# Fitting a minibinder to the aromatic face of a cold shock domain

A phenylalanine lies exposed on this target's β-sheet, with other aromatic rings beside it and charged residues around the rim. The target is a cold shock domain-containing protein from Gammaproteobacteria, and the binder is a helical miniprotein of 94 residues.

Target sequence: MQRGDEYQPSDNLGGGEKTGSISDMVYSKGYGFIYSPGFDDNIFFHASGVEDNLFNDLHEGMDVCFSVERGNRGLVATGVKKV

Starting binder: SLRGLLRRLRRARRTDRREAANLADEYADRVLRALDREAARRLARVLRRAIRRGSIPKQRIAYTVQYDLDVFPSEEEAEAIFRALARRVAERSR

Predicted starting complex, target first:
Amino acid sequence: MQRGDEYQPSDNLGGGEKTGSISDMVYSKGYGFIYSPGFDDNIFFHASGVEDNLFNDLHEGMDVCFSVERGNRGLVATGVKKV
Amino acid sequence: SLRGLLRRLRRARRTDRREAANLADEYADRVLRALDREAARRLARVLRRAIRRGSIPKQRIAYTVQYDLDVFPSEEEAEAIFRALARRVAERSR
Repeated sequence: MQRGDEYQPSDNLGGGEKTGSISDMVYSKGYGFIYSPGFDDNIFFHASGVEDNLFNDLHEGMDVCFSVERGNRGLVATGVKKV
Repeated sequence: SLRGLLRRLRRARRTDRREAANLADEYADRVLRALDREAARRLARVLRRAIRRGSIPKQRIAYTVQYDLDVFPSEEEAEAIFRALARRVAERSR
């Protein structure tokens, strides 16, 4: 019996809900970035992608869950909420 | 305007390499002067990490500039912005 299924693809588009932690925020402009182990770079999100208008409740280091979409400049997190 | 300068830069890349280089530097410097202070501080922190890794965080720069200034740099223009930021960090360290 072989246990070779440890590979995790770097492309997580269209997958289910992802988890990560807030890497940093720019409150004055309404955006931030999320660190998630399945991704090579931090993932951008805008305040409009945060559930229930709770962007200002998010802080650096906070655990979140989210979905991923491809935007014009790279990956974008949507449906961002606290875990 | 930044949009007008960007249009001139992109045209010059097809026709005049010296002008394109000068316009890229001018564009990058104007972007960095126009960034919100909080966004600029965050980007400088990213720069220090990127230097250690030897890679340019092009998506990070492009999204920051897009949402902060409502302009849409290409990867090449994000590289120019990164280099201008690195120069400013080096000068401040002196």

Every structure and binding outcome here comes from computation, with no experimental measurement behind it. Each mutant is built on the best design so far, the incumbent, and compared with it. Mutated positions always belong to the binder.

## Helices 3 and 4 of the binder

Introducing E to F at position 38 and Y to H at position 67 lowers the predicted affinity. These sit in helices 3 and 4, respectively. Neither the starting design nor the mutant docks convincingly, so there are no reliable contacts to explain the loss.

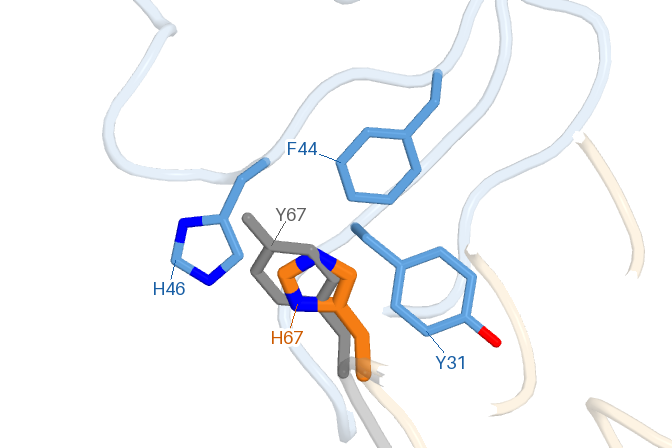
Y to H at binder position 67 near target Y31, F44 and H46, with the old side chain gray, the new one orange and target residues blue. Throughout, dashed lines are the polar contacts of just the one model drawn; the text goes by what most predictions agree on, which may be fewer bonds.

Bearing E to K at position 38 and P to D at position 73, the binder is predicted to bind less strongly. One mutation reverses a charge and the other removes a loop proline's rigidity, but the placement remains too uncertain to blame either.

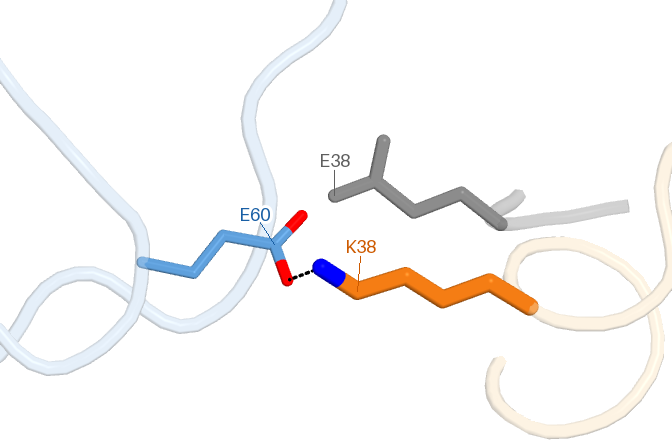
E to K at binder position 38 with target E60, the old binder laid onto the new pose.

With E to M at position 38 and Y to L at position 63, in helix 4, modelled recognition of the target is poorer. Both new side chains are hydrophobic, yet the binder still finds no definite seat.

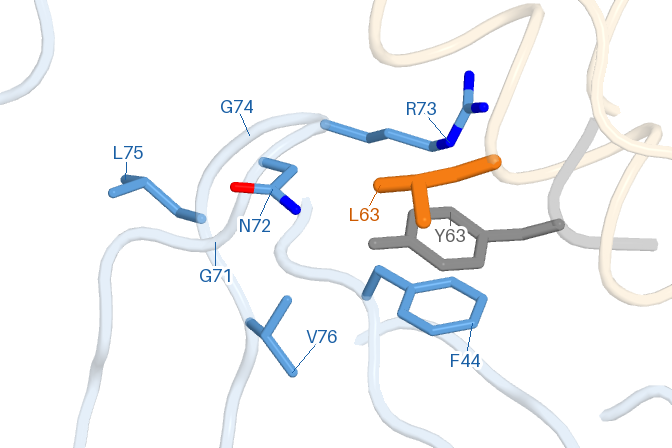
Y to L at binder position 63, with target F44 and G71 through V76.

Scoring E to Q at position 38 with R to N at position 45 places the mutant below the incumbent in predicted binding. Helix 3 gives up an acid and a base, and the pose stays unresolved.

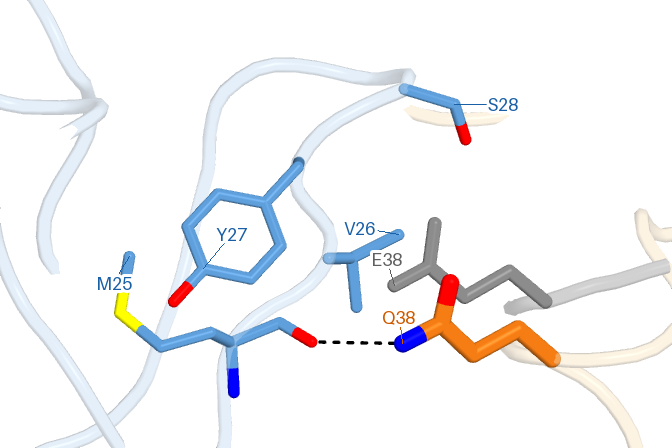
E to Q at binder position 38, with target M25, V26, Y27 and S28.

For D to Y at position 68 with F to H at position 72, the computed outcome is negative for binding. The changes fall in helix 4 and the following loop, and again no dependable interface emerges.

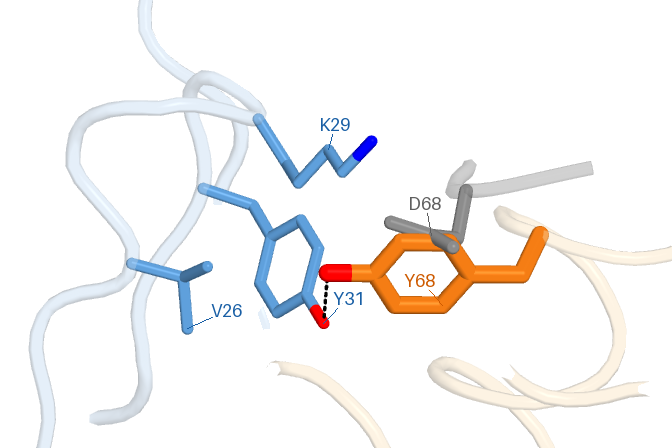
D to Y at binder position 68, with target V26, K29 and Y31.

Judged against the incumbent, Y to E at position 63 with Y to H at position 67 diminishes predicted binding. Helix 4 loses both tyrosines, though without a credible pose the cause is unclear. The starting design stays in place.

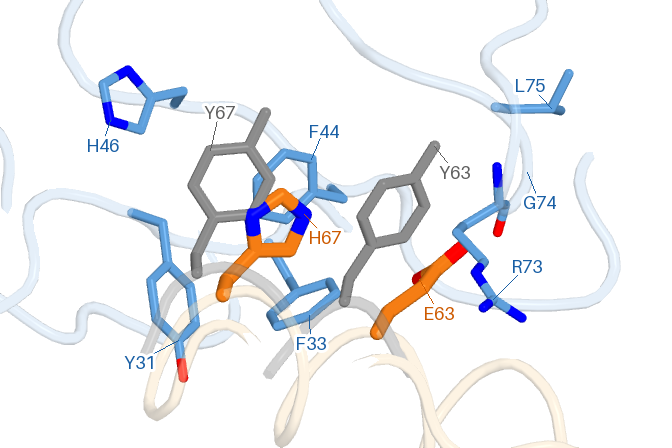
Y to E at binder position 63 and Y to H at 67, with target residues including Y31, F33, F44 and H46.

## The aromatic patch and the loop beside it

Introducing R to Q at position 60 and Y to V at position 63 greatly increases predicted affinity. Helix 4 now has a well-defined place on the sheet. Binder Q60 hydrogen-bonds to target D24 and rests against target F33, while binder V63 meets the target's Y31, F33 and F44 rings. Glutamine may fit this boundary between polar and aromatic surface better than the longer arginine, although the two mutations cannot be separated here. This mutant becomes the incumbent.

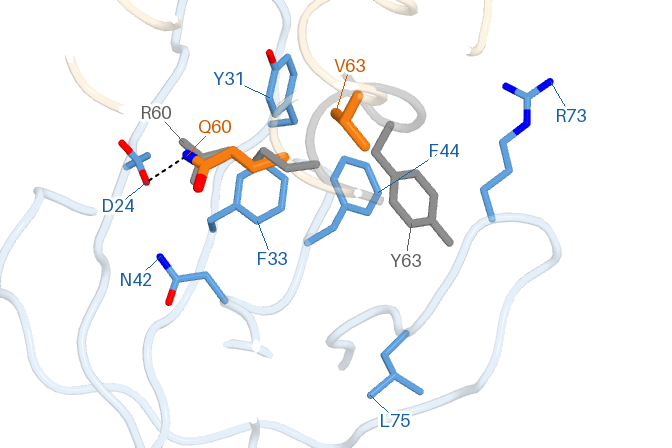
R to Q at binder position 60 and Y to V at 63, with target residues including D24, Y31, F33 and F44.

Bearing V to Y at position 63 and D to E at position 68, the binder is expected to bind far more strongly. The restored tyrosine gives up valine's contact with target Y31, keeps F33 and F44, and reaches the target's backbone at N72, R73 and G74 with hydrogen bonds. Binder E68 retains the aspartate's salt bridge to target K29, packs against that lysine and hydrogen-bonds to target Y31, plausibly thanks to its extra methylene. The backbone of binder K58 and Q59 also engages target D41, while several contacts with target R73 lapse.

Both mutations are kept. With tyrosine back, only Q60 and E68 distinguish this incumbent from the start, which suggests that valine was never essential.

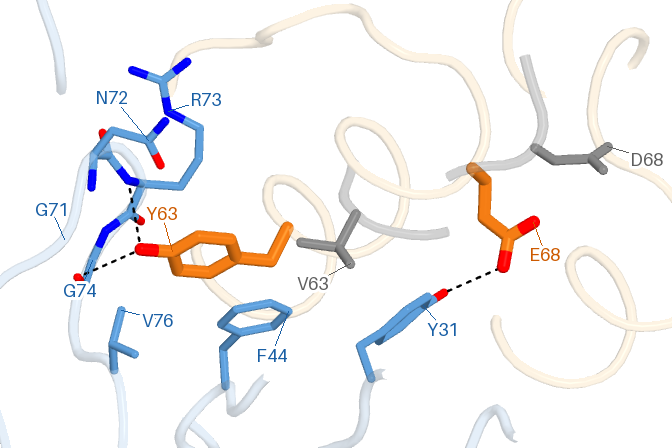
V to Y at binder position 63 and D to E at 68, with target residues including Y31, F44, N72, R73 and G74.

In the mutant with Y to E at position 67 and F to P at position 72, predicted recognition is far poorer. Binder Y67 had rested on target Y31, F44 and H46, and the backbone of binder F72 had hydrogen-bonded to target R73. Now the binder cannot be placed reliably. Proline restricts the backbone and could distort the loop, but this pair alone cannot assign the fault.

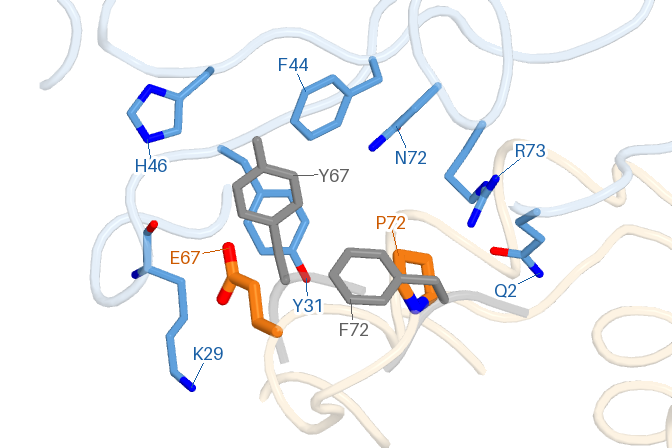
Y to E at binder position 67 and F to P at 72, laid onto the earlier design's pose, with target residues including Y31, F44, H46 and R73.

Scoring Y to W at position 63 with Q to G at position 66 puts predicted binding far below the incumbent's. Tryptophan still covers target F33, F44 and R73 and bonds to the R73 backbone, but loses the backbone bonds to target N72 and G74. Tyrosine's shape and hydroxyl probably suit this loop better. Binder Q66 only grazed the target, though a glycine in its place could destabilize helix 4.

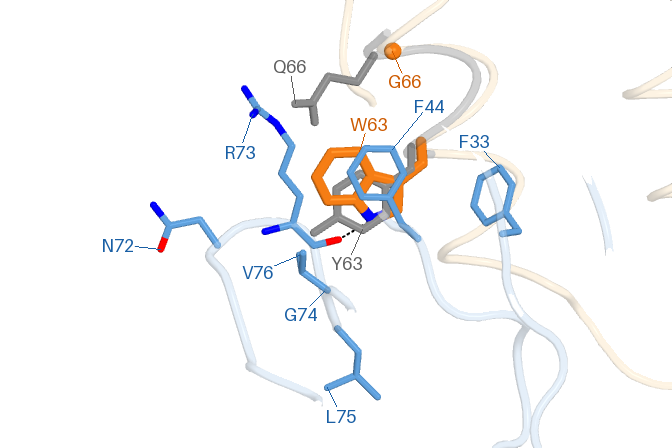
Y to W at binder position 63 and Q to G at 66, with target residues including F33, F44, N72, R73 and G74.

## The charged rim and neighbouring rings

For R to M at position 10 with E to Q at position 68, the computed effect on binding is strongly negative. Position 10, in helix 1, makes no lasting target contact with either residue. Binder Q68 still lies against target K29 and hydrogen-bonds to target Y31, but cannot form the salt bridge. The lost charge is the likeliest cause, and a new bond from binder D36 to target S28 does not make up for it.

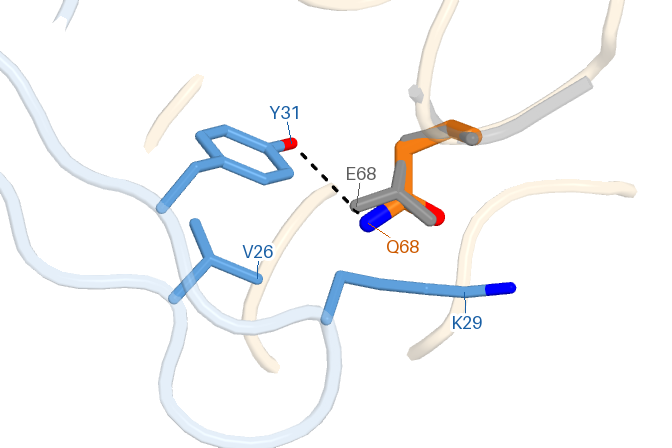
E to Q at binder position 68, with target V26, K29 and Y31.

Judged against the incumbent, R to F at position 42 with R to N at position 45 sharply diminishes predicted binding. Binder R42 had bonded to the target's M25 backbone and paired with target E60, while binder R45 bridged to target D24 and E60. The phenylalanine lies against target D24 and F33, and the asparagine holds no contact. Removing both arginines probably leaves this acidic edge poorly compensated.

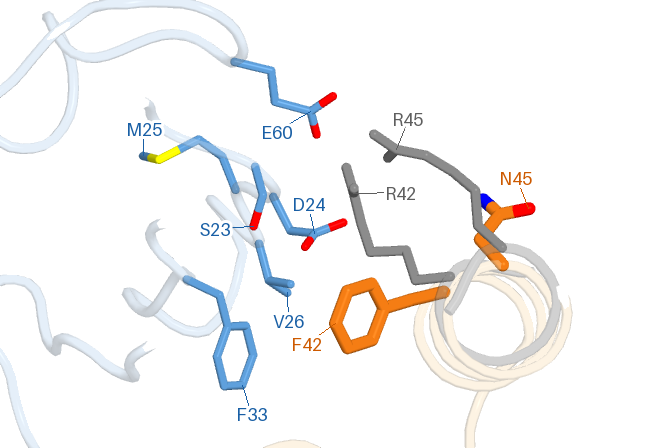
R to F at binder position 42 and R to N at 45, with target residues including D24, M25, F33 and E60.

Introducing Y to A at position 63 and F to Y at position 72 greatly decreases predicted affinity. Alanine still touches target F33 and F44 but loses all of tyrosine's contacts with the target loop. Binder Y72 packs against and hydrogen-bonds to target R73, where phenylalanine offered only a backbone bond. That appears a poor exchange for the ring and hydroxyl at position 63.

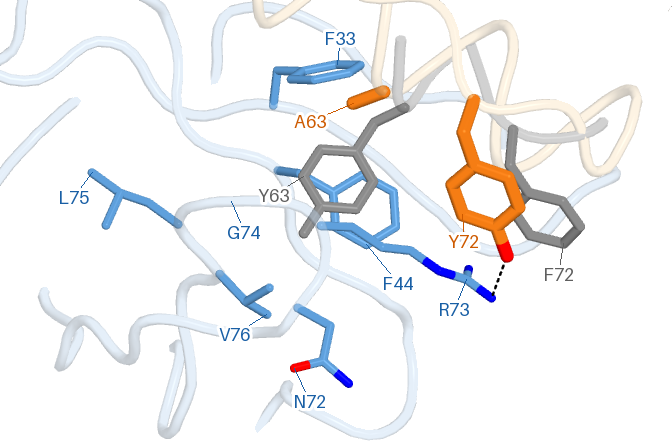
Y to A at binder position 63 and F to Y at 72, with target residues including F33, F44, R73 and G74.

Bearing R to Q at position 42 and Y to E at position 67, the binder is predicted to bind more strongly. Binder Q42 gives up arginine's links to target M25 and E60 and settles against target D24, V26 and F33. Binder E67 still packs against target Y31 and F44, though no longer H46. Elsewhere, binder D36 gains a salt bridge to target K29, and binder E38 engages target V26 and the Y27 backbone, while a few contacts around target R73 and G74 fade.

Both mutations pass into the new incumbent, with neither credited alone. In hindsight, the earlier losses involving these positions more likely arose from proline at 72, and from phenylalanine at 42 or the removal of binder R45.

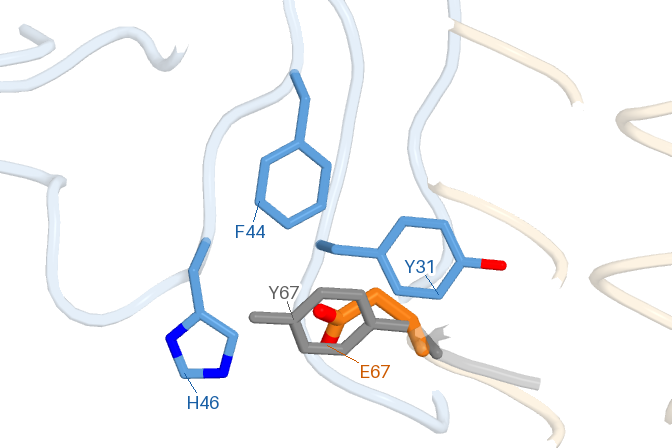
Y to E at binder position 67, with target Y31, F44 and H46.

## The loops flanking the sheet

In the mutant with D to N at position 36 and E to L at position 68, modelled recognition is far poorer. Both binder acids, one in a loop and one in helix 4, had paired with target K29, and neither replacement holds a target contact. The binder shifts, and its E38 loses hold of target V26, Y27 and S28. The acids around that lysine seem to help set the pose.

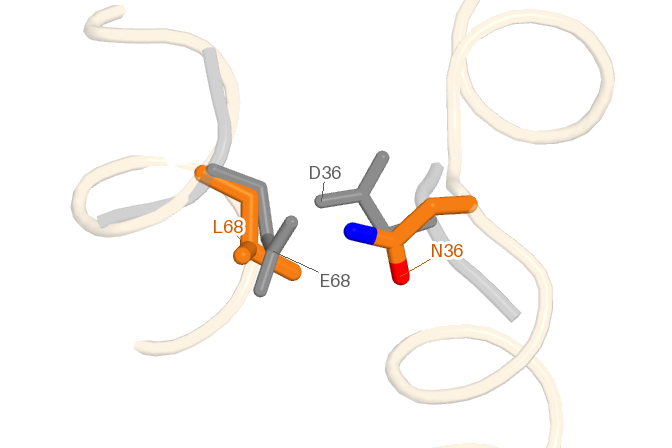
E to L at binder position 68 and D to N at 36, the old binder laid onto the new pose, with no target residue close enough to draw.

Scoring E to W at position 38 with F to E at position 72 places predicted binding below the incumbent's. Binder E38 had packed against target V26 and Y27 and hydrogen-bonded to the Y27 and S28 backbone and the S28 side chain. Tryptophan keeps none of this, and the bridge from binder D36 to target K29 also goes. Binder E72 retains contact with target R73 and adds a backbone bond, so position 38 is the likelier culprit.

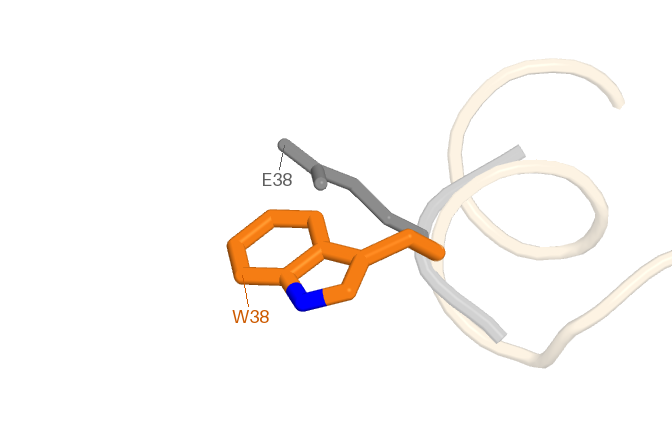
E to W at binder position 38, the old binder laid onto the new pose, with no target residue close enough to draw.

For Q to D at position 59 with E to T at position 68, the computed outcome is strongly negative for binding. Binder Q59, in helix 4, had packed against target D41, bonded to it through its own backbone, and hydrogen-bonded to the target's R73 backbone. Aspartate instead puts a negative charge beside D41, which should repel it. Binder T68 touches target K29 and Y31 without the salt bridge or hydrogen bond, so both mutations plausibly hurt.

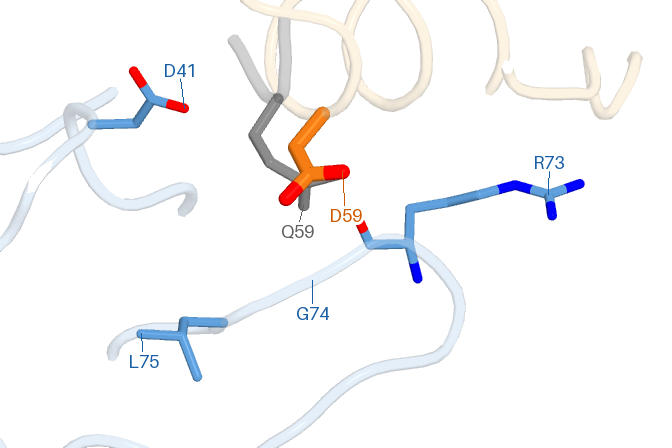
Q to D at binder position 59, with target D41, R73, G74 and L75.

Judged against the incumbent, Q to S at position 60 with E to G at position 67 greatly diminishes predicted binding. No reliable pose remains. Serine is probably too short to reproduce binder Q60's bonds to target D24 and N42 or its packing on target F33. Glycine removes the side chain that covered target Y31 and F44, and may loosen the helix.

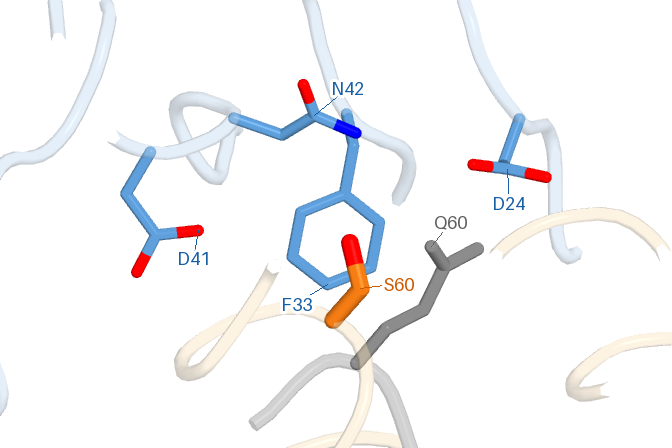
Q to S at binder position 60, with target D24, F33, D41 and N42.

Introducing T to D at position 64 and E to K at position 68 greatly reduces predicted affinity, and the docking again becomes uncertain. Binder T64 only brushed target Y31 and F33, but aspartate would put a charge against those rings. Binder K68 would face target K29 with like charge where there had been a salt bridge. Either could unseat helix 4.

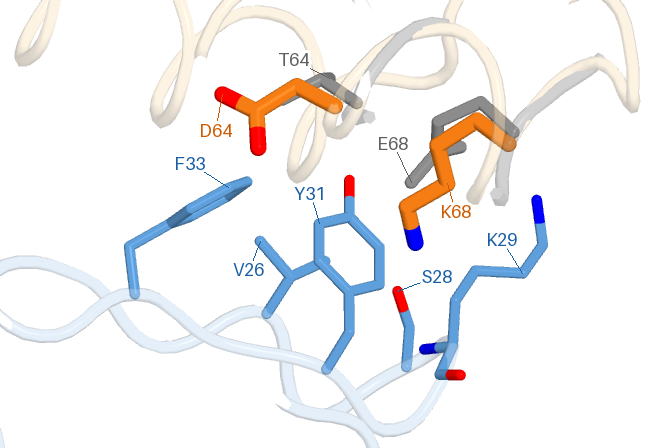
T to D at binder position 64 and E to K at 68, laid onto the earlier design's pose, with target residues including K29, Y31 and F33.

## The interface as a whole

The best design carries R to Q at positions 42 and 60, Y to E at position 67 and D to E at position 68. It has a confidently modelled interface and far better predicted binding than the start.

Final binder: SLRGLLRRLRRARRTDRREAANLADEYADRVLRALDREAARQLARVLRRAIRRGSIPKQQIAYTVQEELDVFPSEEEAEAIFRALARRVAERSR

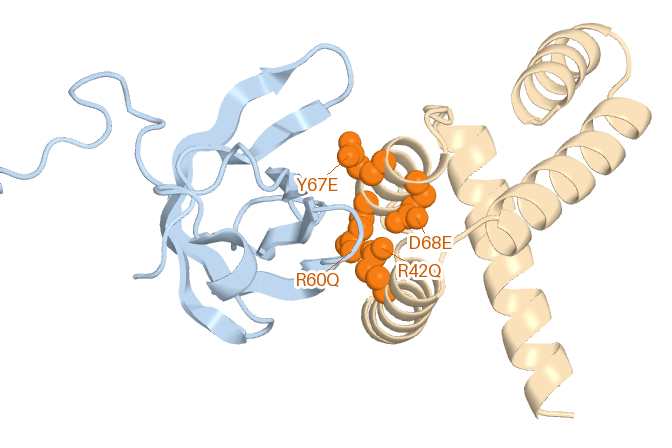
The final complex, with the target pale blue, the binder pale orange and side chains that differ from the start as orange spheres.

The predictions favor a binder that lays helix 4 across the target's aromatic patch and ties it down with polar contacts. At binder position 63 they prefer tyrosine, covering target F33 and F44 while bonding to the neighbouring loop's backbone. Glutamines suit positions 59 and 60, beside target D41, N42 and D24. Glutamine at 42 and glutamate at 67, favored as a pair, pack against the patch without needing rings of their own.

Around the rim, the models favor acids at binder positions 36 and 68 for target K29, and glutamate at 38 for the target's V26 to S28 stretch. Arginines at 45 and 49 meet target D24, with the former also reaching target E60. The changes to avoid, all seen in paired mutations, are a neutral or positive residue at 68, an acid at 59 or 64, alanine or tryptophan at 63, tryptophan at 38, a short side chain at 45 or 60, glycine within helix 4 and proline at 72.